Q: What surface of the target does this binder cover?

A: A mostly helical face of a DUF1824 family protein from Oscillatoria sp. SIO1A7, mixing hydrophobic and charged side chains.

Q: Here is the target: MTLTKDIATATESDQCPSDVNNFTTTIKRVLELLELEEEDDYGILKPTEYAFQTAMQLVLEAYEIMGNRFPRGSTCTDEQGGISITWQSKQPKRAVILFCPCSPEKPAYIYRDTQDDHGSEDVIFSSTLAGALAAFSSA

And the starting antibody Fv, with heavy (HC) and light (LC) chains each numbered sequentially: VH: EVQLQQSGAELVKAGASVKLSCPASGLLFIVYLMHWVKQRPEQGLEWIGRIAPLLGTTKFDPKFQGKATITADTSSNTAYLQLSSLTSEDTAVYYCARGLVGPFEYWGQGTTLTVSS VL: DIQMTQSSSSFSVSLGDRVTITCKATEDVRYALAWYQQKPGSAPRLLISGASNLFTGVPSRFSGSGSGKDYTLSITSLQTEDVATYYCQQSYSDVLTFGGGTKLEIK

The two are predicted to dock like this:
Amino acid sequence: MTLTKDIATATESDQCPSDVNNFTTTIKRVLELLELEEEDDYGILKPTEYAFQTAMQLVLEAYEIMGNRFPRGSTCTDEQGGISITWQSKQPKRAVILFCPCSPEKPAYIYRDTQDDHGSEDVIFSSTLAGALAAFSSA
Amino acid sequence: EVQLQQSGAELVKAGASVKLSCPASGLLFIVYLMHWVKQRPEQGLEWIGRIAPLLGTTKFDPKFQGKATITADTSSNTAYLQLSSLTSEDTAVYYCARGLVGPFEYWGQGTTLTVSS
Amino acid sequence: DIQMTQSSSSFSVSLGDRVTITCKATEDVRYALAWYQQKPGSAPRLLISGASNLFTGVPSRFSGSGSGKDYTLSITSLQTEDVATYYCQQSYSDVLTFGGGTKLEIK
């Protein structure tokens, strides 16, 4: 699985007052992708309508399940107009990546990478994403 | 249950400005985009522009740049359309609509603007 | 700007008819295509998103299809409440545009 690097991941150094939550930051990062140019010499930069709607819907629904446990995600686009959202930690090392494809021919899916679990799973229900993200909310 | 309750009809003199409001209820205002659409009597729909309230960023049809300004107030969950230097060509119904990039899933009832000499 | 053309401004129709309304874009809009219904005195109502996805609460006699530059709205077994004006809209570009509309009238 390959992520495009055409857009710098939004830095965590953009610190806000204590009333900013992980959901609002994640939504802001997804919305910022709409400000991209439609394409450059290497491919599509701005996400497709389908990818954007899929990402926003899944994030919103996962937040409705998780509430304050929702972790902060970072966003990328791919050269096909899809969106990926990455959640990761270093201690313990974990990553969950949501892939929202550019068109409905393929379902959205998640990729998990932990010490002893690697795999992917189609996201049929928003509870699938919330279940995967629960790993980030406990100490 | 999303409801977009637009402000009431306006009668305004040519040359003046007007600010139309679209307060929203029952939704996460910051998650969506707010769009404005113009419809002159017996005519089709024209997209004016949209705002992303969380970012404060806007996009417009070039035909409305200089004519229209779109703002939002996240504390009151309200989007606004301001029209300047009004002429008879601005007489129309103005709709606000909520969506993401594309489909406008919810529409206000429309505000009728009449520009008089 | 992507221009959207609906091939007919009006159709005379009979109850029970199958009606097909077409919409052509000047550029490939990659399924970023919606259909709206508008009755006199009312706001438009979303029928179809993403070229073919029926919006919640819309009767199954409505369907959408197409790809690239060419899209179609179909109504099977036309009913009296379906008499309205229908608009397509592309959302592929930053500047969203509507088609000119197609009005259905009863014969």

How are changes assessed?

A: Each trial is compared with the baseline, the best design so far. All structures and effects on binding are computed, not measured.

Q: What happens with L to V at HC position 55 and D to E at LC position 94?

A: Predicted affinity is far lower. Originally, HC L55 rests against target K28, L31 and E32, while LC D94 forms a salt bridge with target K46. The variant cannot be placed reliably, so its contacts offer no explanation.

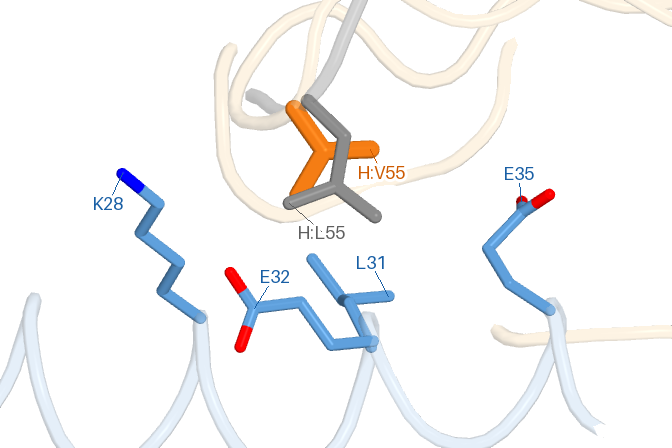
HC L to V at position 55, old side chain gray and new orange, with target K28, L31 and E32 in blue. Here and below, any dashes link polar atoms that lie close in one sampled model; the text follows the consensus of the predictions, so the two can differ.

Q: And V to G at HC position 101, with R to K at LC position 30?

A: Predicted affinity is about the same, so the baseline stays. Glycine gives up packing against target L34 and F52, and LC K30 makes no stable contact. The binder shifts, breaking LC S91's hydrogen bond to target E49, but new contacts from HC V31 and L100 may compensate.

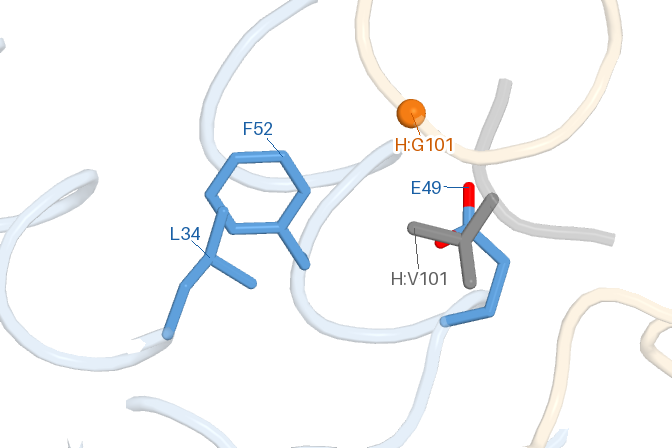
HC V to G at position 101, with target L34, E49 and F52.

Q: What about L to D at HC position 28 and L to F at HC position 55?

A: These are expected to reduce affinity sharply. The leucines cover target L60 and the patch around target L31, respectively, and no dependable arrangement emerges without them. Charge beside L60 or crowding from the ring could be responsible.

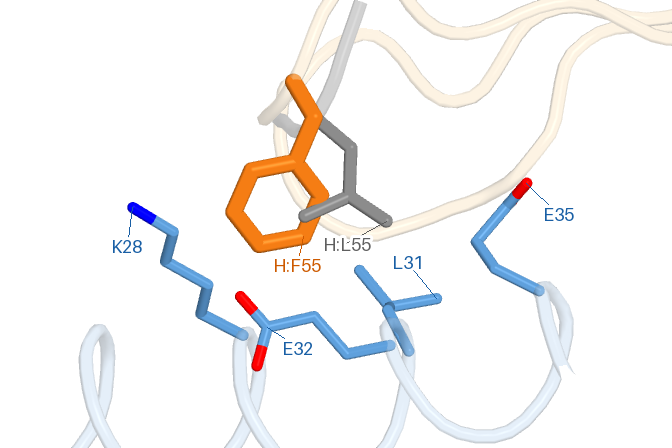
HC L to F at position 55, overlaid on the earlier pose, with target K28, L31 and E32.

Q: Suppose L to V at HC position 55 accompanies G to A at LC position 50?

A: Predicted affinity is lower. The shorter valine keeps target K28 but loses L31 and E32, suggesting that leucine's reach matters. LC position 50 also loses its faint contact with target E49.

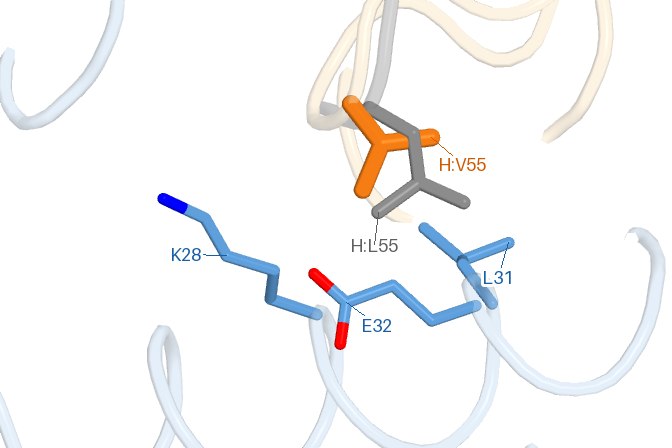
HC L to V at position 55, the old binder overlaid on the new pose, with target K28, L31 and E32.

Q: How do T to H at HC position 57 and D to A at LC position 94 fare?

A: They leave predicted affinity essentially unchanged and are not kept. Histidine still lies against target E35, without threonine's hydrogen bond. Alanine loses the salt bridge to target K46, perhaps offset by removing repulsion from target E38.

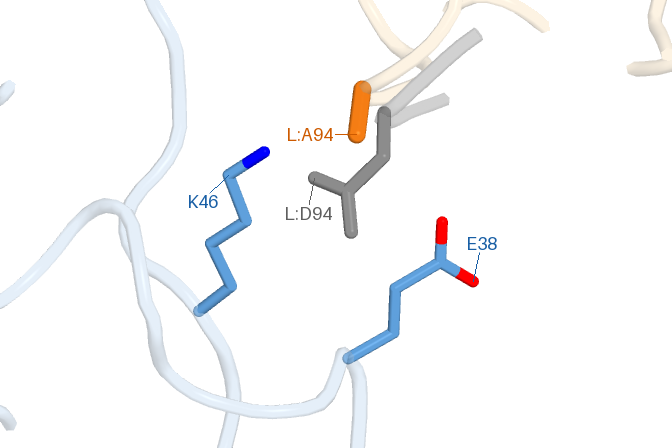
LC D to A at position 94, with target E38 and K46.

Q: And P to T at HC position 103, with D to E at LC position 94?

A: Predicted affinity is much lower. HC P103 normally sits against target E49 and Q53, but the variant has no trustworthy placement. Losing proline's rigidity may matter, as may the longer acid near target E38. Both trials with LC E94 fare badly, though neither isolates it.

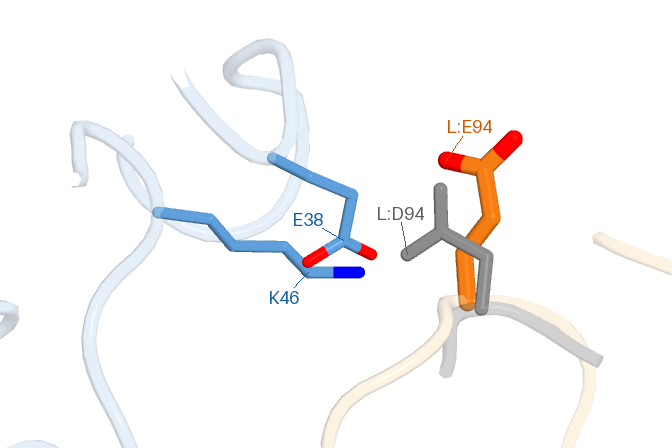
LC D to E at position 94, with target E38 and K46.

Q: What follows from G to R at LC position 50 and D to L at LC position 94?

A: The pair is expected to reduce affinity. Arginine reaches target Y50 and leucine leans on target K46, but the K46 salt bridge and LC S91's hydrogen bond to target E49 disappear. Added packing apparently fails to repay those losses.

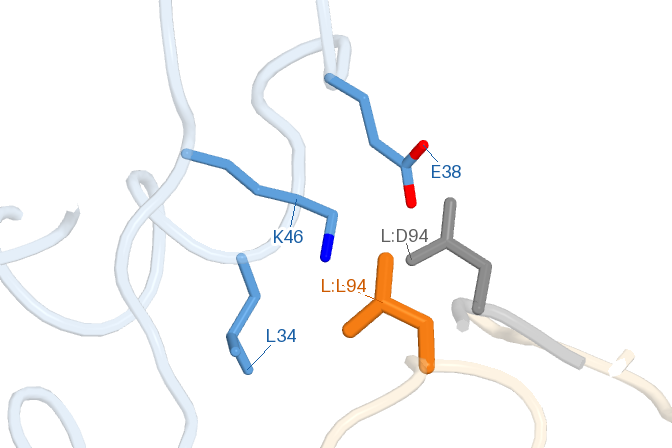
LC D to L at position 94, with target L34, E38 and K46.

Q: What about L to F at HC position 28 and A to I at HC position 52?

A: Predicted affinity is higher, and this becomes the baseline. Phenylalanine keeps target L60 and adds I7 and Y63. Isoleucine meets target L31 and L34, where alanine makes no lasting contact. HC V101 also gains a backbone hydrogen bond to target Q53. Fuller hydrophobic coverage probably helps, though neither change can be credited alone.

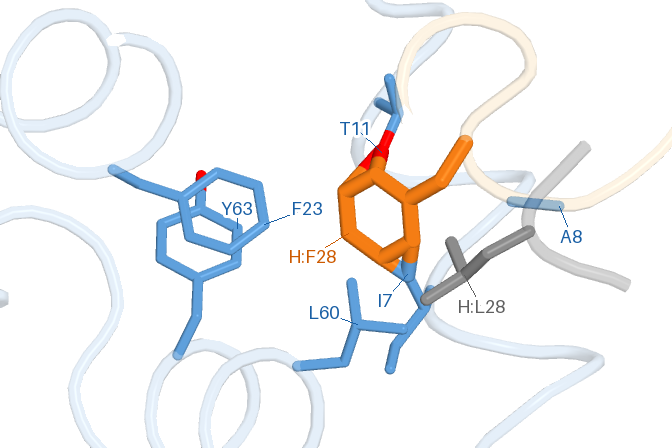
HC L to F at position 28, with target I7, L60 and Y63.

Q: Then F to V at HC position 28, with P to H at HC position 103?

A: This trial has lower predicted affinity. Valine loses the ring's contacts with target I7, L60 and Y63. Histidine only brushes target E49 and Q53, as proline does in this baseline, so the missing ring is the likelier cause.

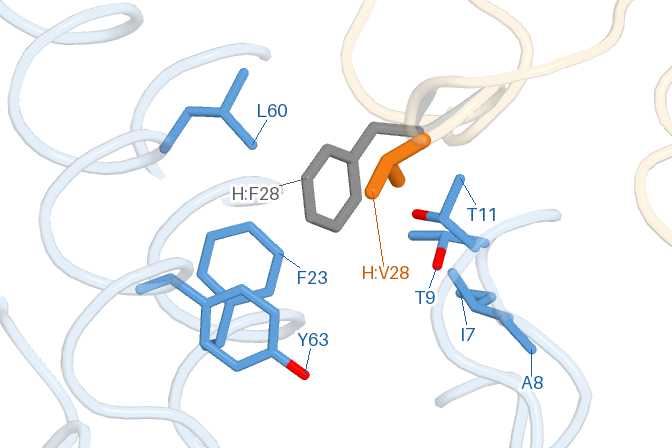
HC F to V at position 28, with target I7, L60 and Y63.

Q: And V to F at HC position 101, with S to A at LC position 91?

A: Together they are expected to reduce affinity. Phenylalanine retains target L34 and F52 and adds E49, but the backbone hydrogen bond to target Q53 goes. Alanine lacks the hydroxyl that bonds to target E49. Either loss could contribute.

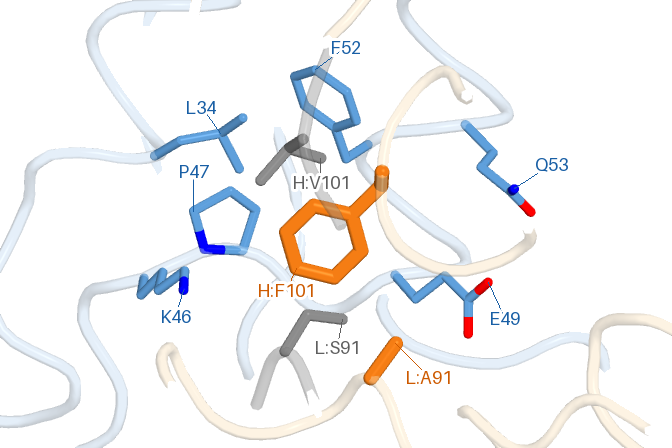
HC V to F at position 101 and LC S to A at position 91, with target L34, E49, F52 and Q53.

Q: How about I to L at HC position 52 and L to M at HC position 54?

A: Predicted affinity is lower. Leucine keeps target L31 but releases L34, while methionine holds target I27, K28 and L31 but loses T24. Both remain hydrophobic, so shape seems to matter along this helix.

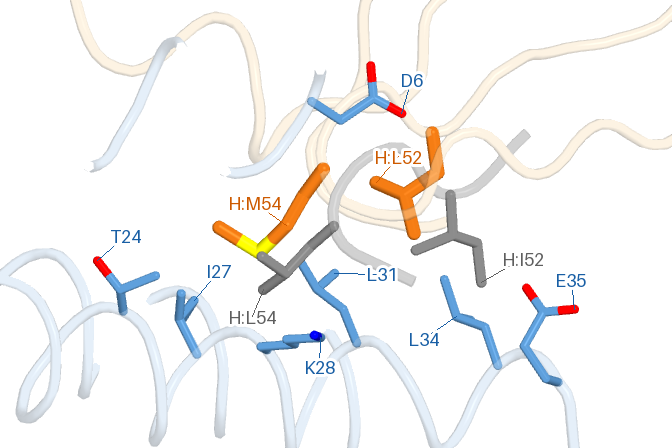
HC I to L at position 52 and L to M at position 54, with target T24, L31 and L34.

Q: What do L to M at HC position 27 and I to F at HC position 30 do?

A: Predicted affinity holds roughly level, and neither is kept. Methionine loses leucine's contact with target T4, while phenylalanine replaces a scarcely engaged isoleucine and settles against target F23. The effects may cancel.

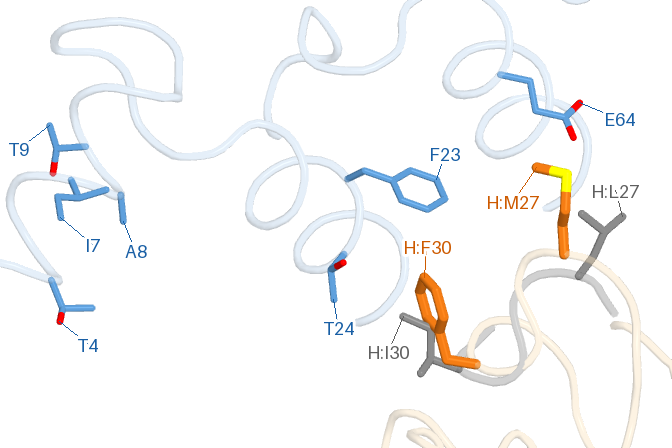
HC L to M at position 27 and I to F at position 30, with target T4 and F23.

Q: And V to G at HC position 101, with R to N at LC position 30?

A: This pair is expected to enhance affinity and joins the baseline. Glycine surrenders valine's packing and the backbone bond to target Q53, while HC L100 gains target Q57. LC N30 grazes target T48 and C102 instead of I44. These contacts do not readily explain the gain. The earlier glycine trial differs in both partner change and baseline, so credit remains unclear.

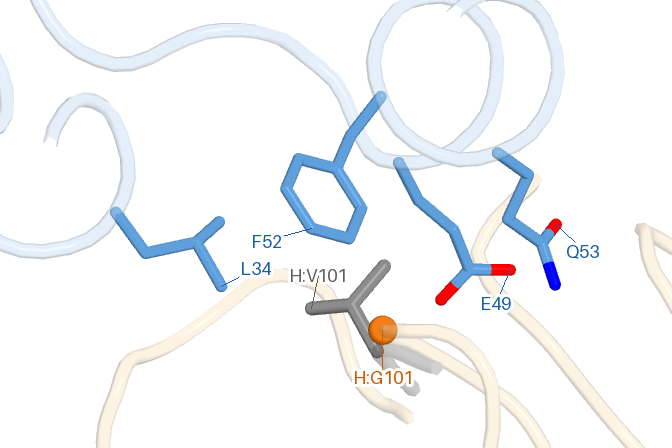
HC V to G at position 101, with target L34, F52 and Q53.

Q: What about K to S at HC position 59 and A to T at LC position 32?

A: Predicted affinity is lower. Serine loses lysine's glancing contact with target E35, and threonine sits against target E49 as alanine does. Lost charge attraction is plausible, but the contacts say little.

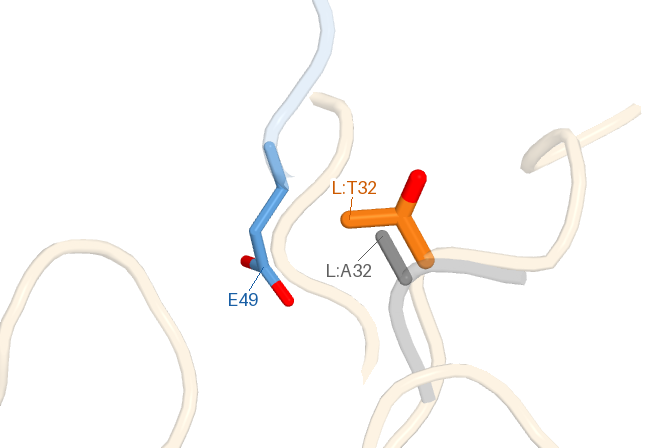
LC A to T at position 32, with target E49.

Q: Which design is best overall?

A: The one carrying HC F28, I52 and G101 with LC N30. Its predicted affinity is far higher than the starting design's, with moderate confidence in the modelled interface: VH: EVQLQQSGAELVKAGASVKLSCPASGLFFIVYLMHWVKQRPEQGLEWIGRIIPLLGTTKFDPKFQGKATITADTSSNTAYLQLSSLTSEDTAVYYCARGLGGPFEYWGQGTTLTVSS VL: DIQMTQSSSSFSVSLGDRVTITCKATEDVNYALAWYQQKPGSAPRLLISGASNLFTGVPSRFSGSGSGKDYTLSITSLQTEDVATYYCQQSYSDVLTFGGGTKLEIK

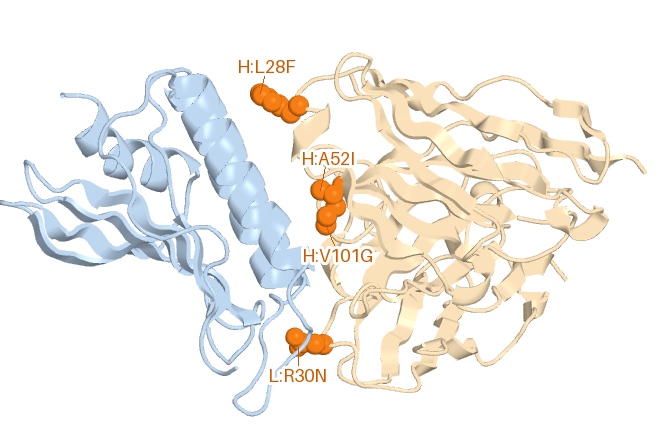
The final complex, target pale blue and binder pale orange, with changed side chains as orange spheres.

Q: What does this target want from a binder?

A: The predictions favor well-fitted hydrophobic side chains: an aromatic at HC 28 against target L60 and Y63, isoleucine at HC 52 with leucines at HC 54 and 55 around target L31, and HC L100 against target M56 and Q57. Polar contacts complete the interface, with HC R50 and T57 meeting target E35, LC S91 meeting target E49, and LC D94 meeting target K46. Glycine at HC 101 is favored alongside LC N30.

Judging from paired changes, avoid small or charged residues at HC 28, reshaping HC 52, 54 or 55, replacing HC P103, and glutamate at LC 94.